Minibinder variants against a Parcubacteria TIR domain-containing protein

The target was a TIR domain-containing protein from the Parcubacteria group.

Target sequence: MNEPKTIFLSYRFTGEDINELTKTLGKILSALRSVGHTVYCSIEDEKWFRENGRTNKEILKHALEQLDKSDVILAFVKSDQKSEGMLLEIGYMMAKGRSFALALKQGTKTTFLAELAEPRIEFNSIDDLCDKLTKVNLL

Starting binder: MTIEEKFVELLREYGFSESDIEKLRKLVAEYAKTPEEYKFLGFATALALGEEEGNFDEIYDEGLKIIESN

A model of the two together, with the target as the first chain:
Amino acid sequence: MNEPKTIFLSYRFTGEDINELTKTLGKILSALRSVGHTVYCSIEDEKWFRENGRTNKEILKHALEQLDKSDVILAFVKSDQKSEGMLLEIGYMMAKGRSFALALKQGTKTTFLAELAEPRIEFNSIDDLCDKLTKVNLL
Amino acid sequence: MTIEEKFVELLREYGFSESDIEKLRKLVAEYAKTPEEYKFLGFATALALGEEEGNFDEIYDEGLKIIESN
């Protein structure tokens, strides 16, 4: 189950510890890329966005363009805290007739995301998630 | 007027087909269970249609007004 895919990795940015988030996403990116996937994650664009003064509209438009190029959105959810950006990204892919994959921290309460995701990958630690991501079929 | 109806009217204003509008209705009707979900699924669907047809800027600006007003 290692057919290469183009993956959009979605995550919650607002209110996060940037250093920990970057480290966590770096591990996830490495795991996905290690099995041949191409992965877009806006954390790698954050410096460029800040240096070029991009508006929220421009950042979202760029994200939607990357989603158009992607086979699947993988939503990384580790808490009950909502992300408006993630919801828009997921909804955009659903409107295009595509399903989404969900990486969900065990114990996280969600209303509709868990019921809609295919696959849903529950994890206890980032290392656990990375191991599972090298083995799962994301489409 | 409901959030769904506001997004439907927005799409009609910009000339989207009834087939496109039906996509929005189906997605929202099938999956939205809360007002927050209605807002974000309606908006995301409208943005997807707007991006495809070159209306992203207009749909984004008007859709934000819909979201912010409830």
């Amino acid at each position: 189950m290692n057919e290469p895919k183009t993956i959009f990795l979605s995550y919650r940015f607002t209110g996060e510890d940037i250093n920990e988030l970057t480290k966590t996403l770096g591990k996830i990116l490495s795991a996905l890329r290690s099995v041949g996937h191409t992965v877009y994650c806006s954390i790698e664009d954050e410096k460029w966005f800040r240096e070029n003064g991009r508006t929220n509209k421009e950042i979202l438009k760029h994200a939607l363009e990357q989603l158009d190029k992607s086979d699947v959105i993988l939503a990384f959810v580790k808490s009950d805290q909502k992300s408006e950006g993630m919801l828009l990204e997921i909804g955009y892919m659903m409107a295009k007739g595509r399903s989404f994959a969900l990486a969900l921290k065990q114990g996280t309460k969600t209303t509709f995301l868990a019921e809609l995701a295919e696959p849903r990958i529950e994890f206890n630690s980032i290392d656990d998630l990375c191991d599972k991501l090298t083995k799962v079929n994301l489409l | 007027m409901t959030i769904e109806e506001k997004f439907v009217e927005l799409l009609r204003e910009y000339g989207f087909s009834e087939s496109d509008i039906e996509k929005l209705r189906k997605l929202v009707a099938e999956y939205a269970k809360t007002p927050e979900e209605y807002k974000f699924l309606g908006f995301a669907t409208a943005l997807a249609l707007g991006e495809e047809e070159g209306n992203f800027d207009e749909i984004y600006d008007e859709g934000l007004k819909i979201i912010e007003s409830n």

All structures and binding effects described here were inferred by computation, not observed in experiments.

1. Y31->F/A44->S/F56->Y. In the starting binder, Y31 lay against target M94 and L116, A44 against target L88 and G91, and F56 against target K61 and L64. Carrying these mutations, the binder was predicted to attach much less firmly. No reliable pose emerged. The new hydroxyls at 44 and 56 may have suited their greasy surroundings poorly, although Y31 also lost its own.

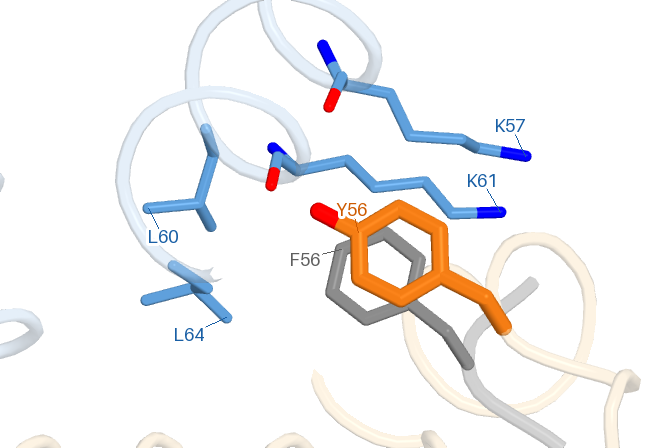
F56->Y overlaid on the starting pose, with the old side chain in gray, the new one in orange and target K57, L60, K61 and L64 in blue. Dashes in these pictures mark polar contacts in a single prediction; the text follows the consensus of the predictions, so the two can differ.

2. A48->F/F56->E. Binder A48 touched target Y92, and F56 rested on target K61 and L64. Predicted binding strength was far lower than for the starting design, which remained the current lead. The binder could not be placed with confidence. A ring at 48 may have crowded target Y92, while glutamate at 56 offered a poor hydrophobic partner for target L64.

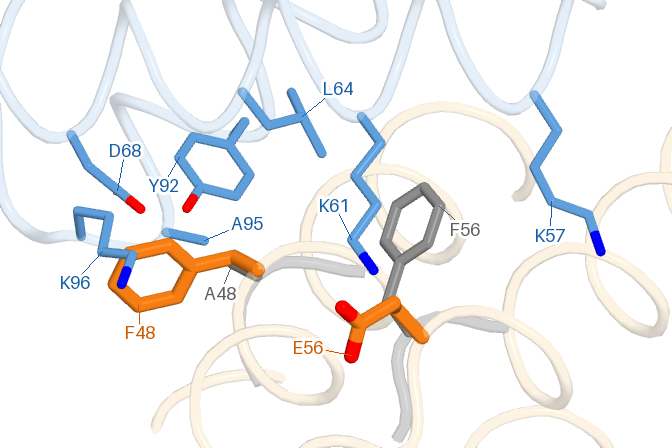
A48->F/F56->E overlaid on the starting pose, near target K61, L64 and Y92.

3. I3->V/T45->A/E51->K. Binder I3 had no steady target contact, T45 grazed target A95, and E51 sat near the like-charged target D68. With these swapped in, the design ended up a much stronger predicted binder and became the current lead. K51 formed a salt bridge with target D68 and lay along target L64, E65 and Y92, while F56 also reached target L60. V3 and A45 behaved like their predecessors. Turning repulsion into attraction was the likeliest explanation, though K51 was not tested alone.

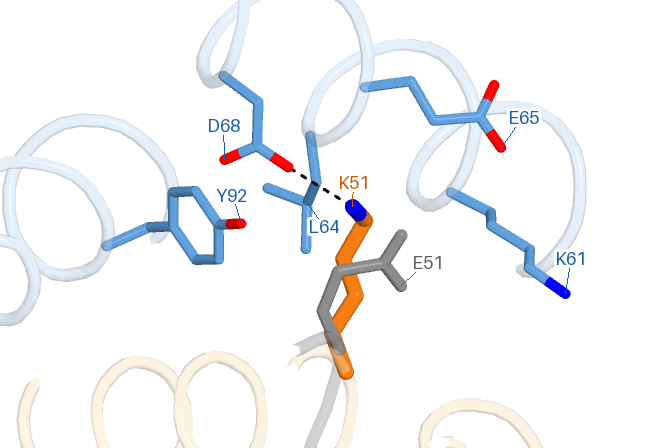
E51->K beside target L64, E65, D68 and Y92.

4. F56->Y/Y60->D. Both binder rings, in helix 4, touched target K57 and L60, and F56 also covered target K61 and L64. This variant was predicted to attach much less firmly than the current lead, and gave no dependable pose. Aspartate might have paired with a nearby target lysine, but probably could not replace a ring against target L60. F56->Y had now appeared in two weakened variants, both times with other mutations.

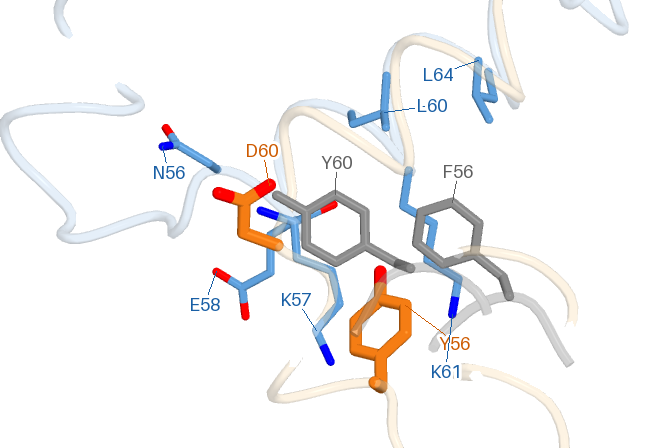
F56->Y/Y60->D overlaid on the earlier pose, near target K57, L60, K61 and L64.

5. F40->E/L47->Y. In binder helix 3, F40 sat on target E84, L87 and L88, while L47 brushed target L60, L64, L88 and Y92. Computed binding strength fell far below that of the current lead. The pose was uncertain. Glutamate would have put a negative charge beside two leucines and target E84, and tyrosine may have been too large at 47.

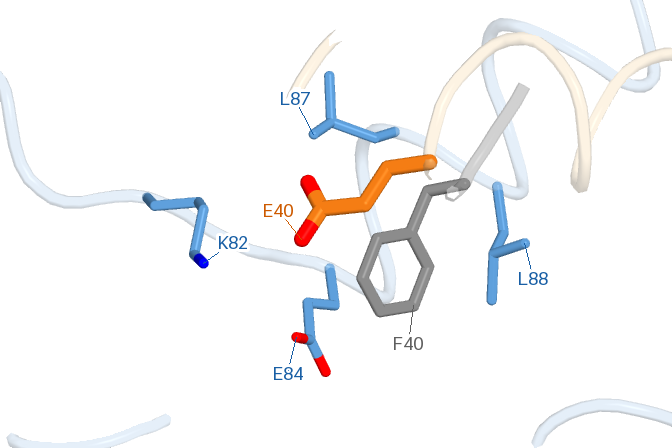
F40->E beside target K82, E84, L87 and L88.

6. A32->D/K51->A/D61->W. Binder loop residue A32 had no regular target contact, K51 paired with target D68 and touched target L64, E65 and Y92, and D61 paired with target K57. These substitutions left a much weaker predicted binder, without a reliable pose. Removing two salt bridges at once was a plausible cause.

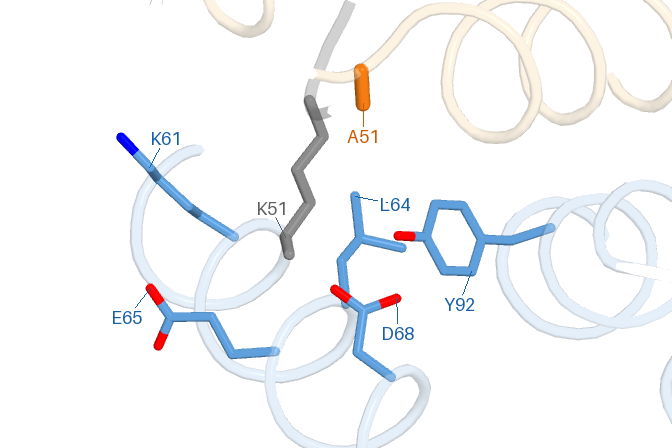
K51->A beside target L64, E65, D68 and Y92.

7. E30->R/K33->R/L41->I. Binder E30 grazed target F112, K33 lay against it, and L41 lightly touched target L87 and G91. Carrying these mutations, the binder was expected to attach less firmly than the current lead. R33 stayed on target F112, R30 brushed target L116, and I41 had no steady contact. A44 gained target Y92, but F40 lost target L87 and binder D57 lost a salt bridge to target K61. Those losses may have outweighed the gain.

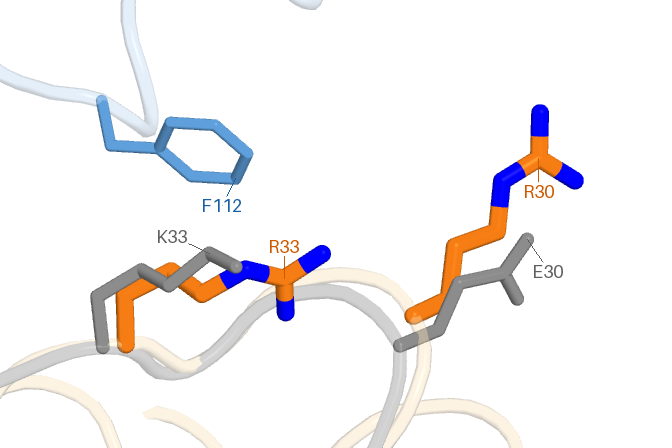
K33->R/E30->R near target F112.

8. L27->V/F40->W. Binder L27, in helix 2, rested on target M94 and A95, and F40 on target E84, L87 and L88. Predicted binding strength was higher, and this variant became the current lead. W40 kept the same three partners, V27 kept only target A95, and Y31 gained target L113. The broader ring may have covered the leucines better, or the smaller valine may have let helix 2 settle closer.

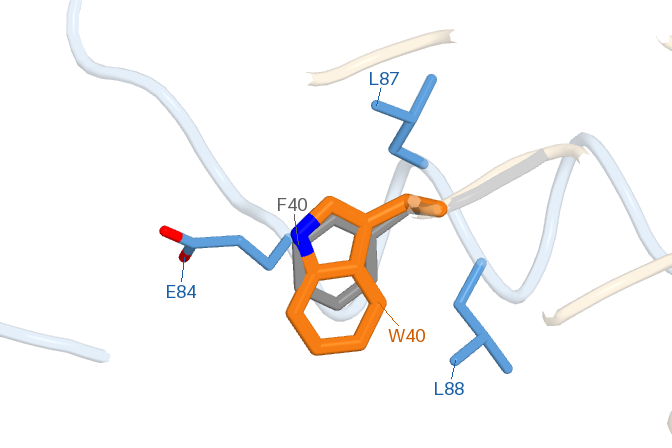
F40->W against target E84, L87 and L88.

9. A44->V/L47->F/A48->V. In the binder, A44 touched target L88, G91 and Y92, L47 touched target L88, and A48 touched target Y92. With all three enlarged, the design ended up a far weaker predicted binder than the current lead. No convincing pose was found. The helix 3 face probably had too little room for the extra bulk, and valine also favors helices less than alanine does.

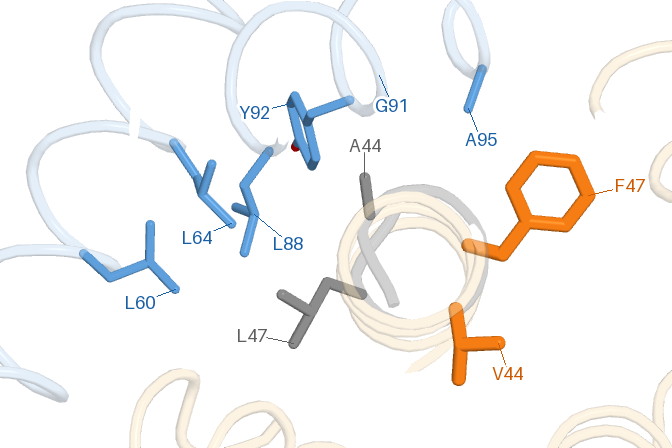
L47->F/A44->V overlaid on the earlier pose, near target L64, L88, G91 and Y92.

10. F43->R/A44->K. Binder F43 lay on target L88, and A44 on target L88, G91 and Y92. The resulting binder was predicted to attach much less firmly and could not be positioned reliably. Two long, charged side chains probably fitted badly against this uncharged patch.

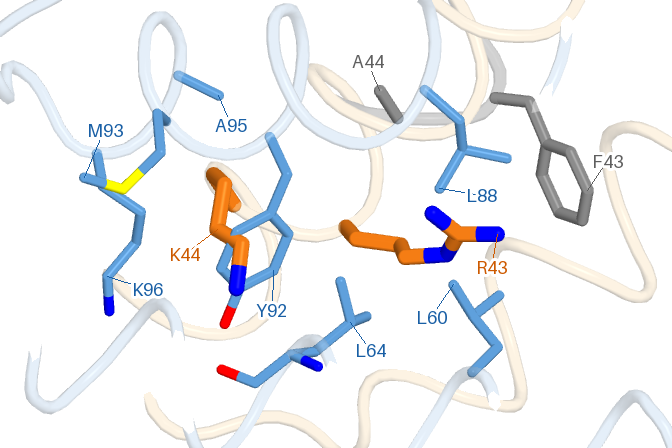
A44->K/F43->R overlaid on the earlier pose, near target L88, Y92 and A95.

11. V27->I/E37->S. Binder V27 contacted target A95, and E37 lay against target L87. Modelled binding strength was far lower than for the current lead. I27 still contacted target A95, while S37 touched target F112 instead of L87. These modest contact changes did not explain so large a drop.

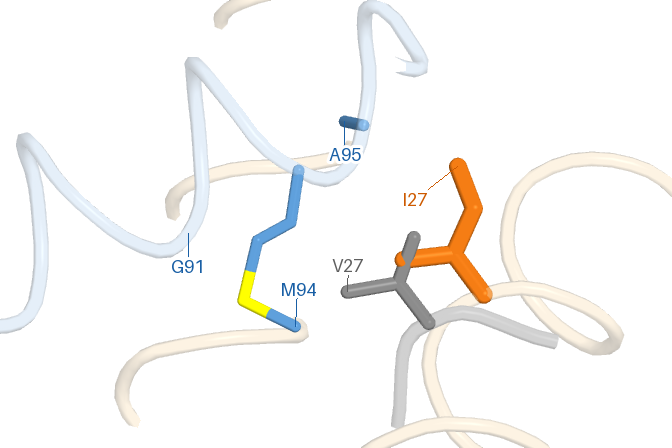
V27->I beside target G91, M94 and A95.

12. A44->M/A45->M. Binder A44 sat against target L88, G91 and Y92, and A45 just reached target A95. Swapping in two methionines gave a much weaker predicted binder with no trustworthy pose. Hydrophobic character was apparently not enough, perhaps because long side chains held helix 3 away from target G91 and A95.

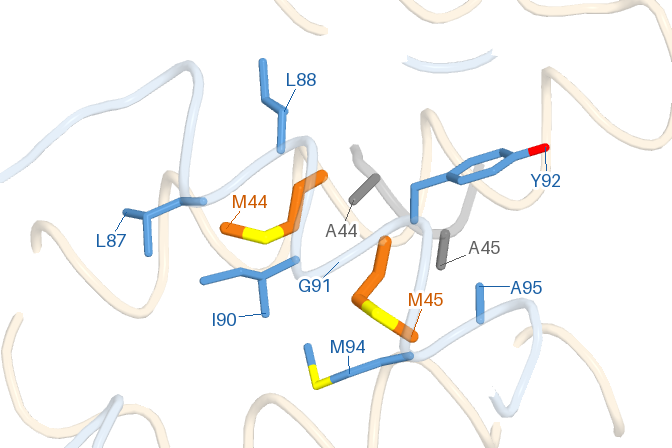
A44->M/A45->M near target L88, G91, Y92 and A95.

13. E30->K/W40->F/K51->E. Binder E30 brushed target F112 and L116, W40 covered target E84, L87 and L88, and K51 touched target L64 and E65 while pairing with target D68. Carrying these mutations, the binder was predicted to attach far less firmly, and its pose was unresolved. Two mutations restored starting residues, and the return of a negative charge opposite target D68 probably contributed.

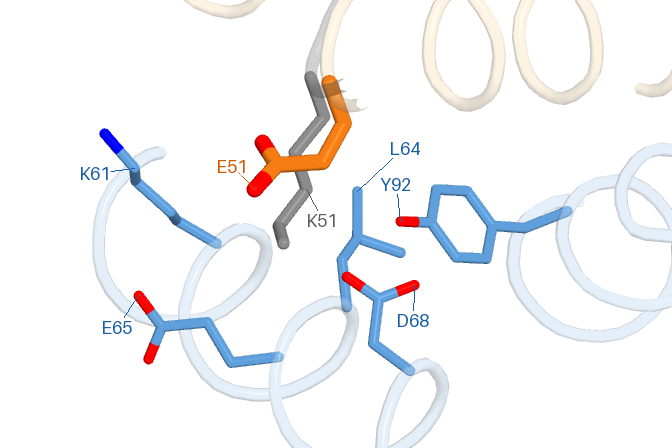
K51->E beside target L64, E65, D68 and Y92.

14. L41->I/A44->G. Binder L41 grazed target L87 and G91, while A44 pressed on target L88, G91 and Y92. Computed binding strength rose, making this variant the current lead. G44 only brushed those three residues, but I41 now sat firmly on target L87, G91 and L113. V27 regained target M94, L47 gained target L64, and E37 formed a hydrogen bond to target T111, although F56 lost target L60. Removing the methyl at 44 may have let helix 3 approach more closely, which would explain why I41 made contacts it had lacked in variant 7.

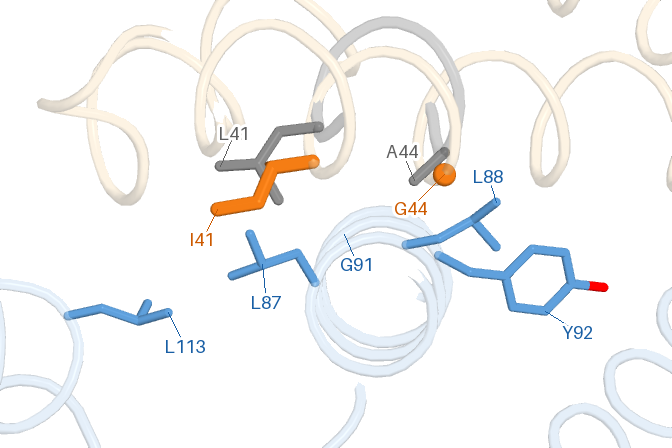
A44->G/L41->I against target L87, L88, G91, Y92 and L113.

15. F16->L/E30->K. Binder loop residue F16 had no steady target contact, and E30 skimmed target F112 and L116. With these swapped in, predicted binding was about the same as for the current lead, which was kept. L16 stayed clear of the target and K30 made the same light contacts, suggesting that neither position mattered much to the interface.

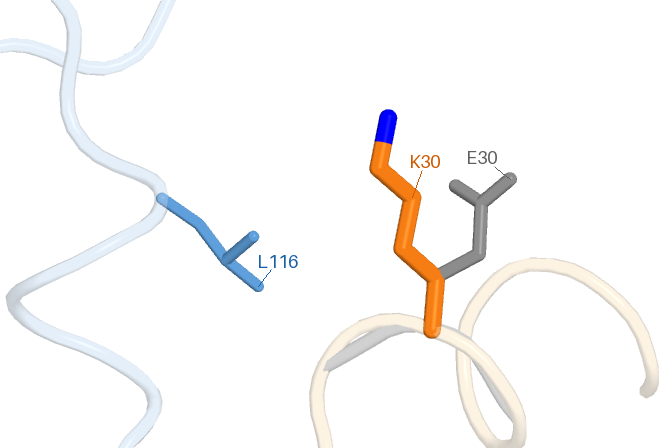
E30->K near target L116.

16. A45->L/D57->E. Binder A45 lightly touched target G91, Y92 and A95, and binder D57 formed a salt bridge with target K57. This variant was expected to attach much less firmly than the current lead. L45 pressed on target G91 and A95, E57 paired with both target K57 and K61, and Y31 and E37 reached target F112. However, V27 lost target A95, I41 lost target G91, and E37 lost its hydrogen bond to target T111. Leucine may have acted as a wedge, making its own contacts at its neighbors' expense.

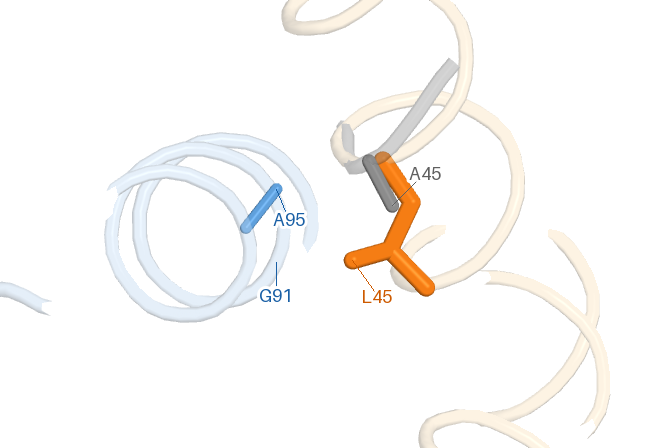
A45->L against target G91 and A95.

The best design overall was variant 14, carrying I3->V/L27->V/F40->W/L41->I/A44->G/T45->A/E51->K. It had a confidently modelled interface and was predicted to bind far more strongly than the starting design.

Final binder: MTVEEKFVELLREYGFSESDIEKLRKVVAEYAKTPEEYKWIGFGAALALGKEEGNFDEIYDEGLKIIESN

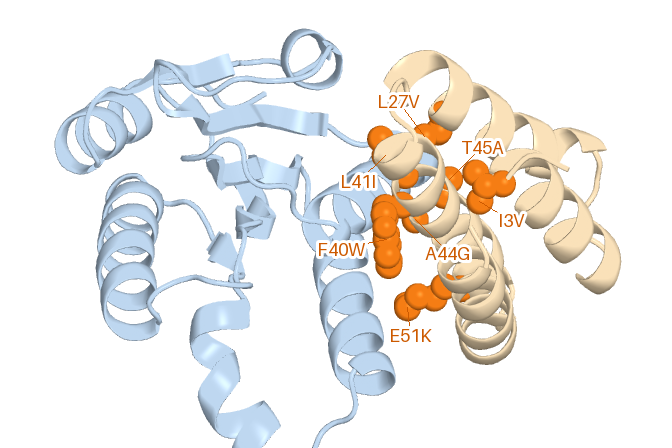
The whole final complex, with the target in pale blue, the binder in pale orange and the side chains that differ from the start as orange spheres.

The predictions favored a close hydrophobic fit around target L87, L88, G91 and Y92, though mutations always came in groups and single-position preferences remained inferences. Binder helix 3 carried this fit with a large aromatic at 40, nonpolar I41, F43 and L47, and small residues at 44, 45 and 48. On one side, V27 and Y31 covered target M94, A95, L113 and L116. On the other, the rings of F56 and Y60 covered target K57, L60, K61 and L64.

Around that core, the predictions favored complementary polar groups: binder K51 opposite target D68, E52 opposite target K96, D57 and D61 opposite target K57, and E37 hydrogen-bonded to target T111. The features to avoid were added bulk at binder positions 44, 45 and 48, charged replacements for the rings at 40, 43, 56 and 60, and an acidic residue at 51.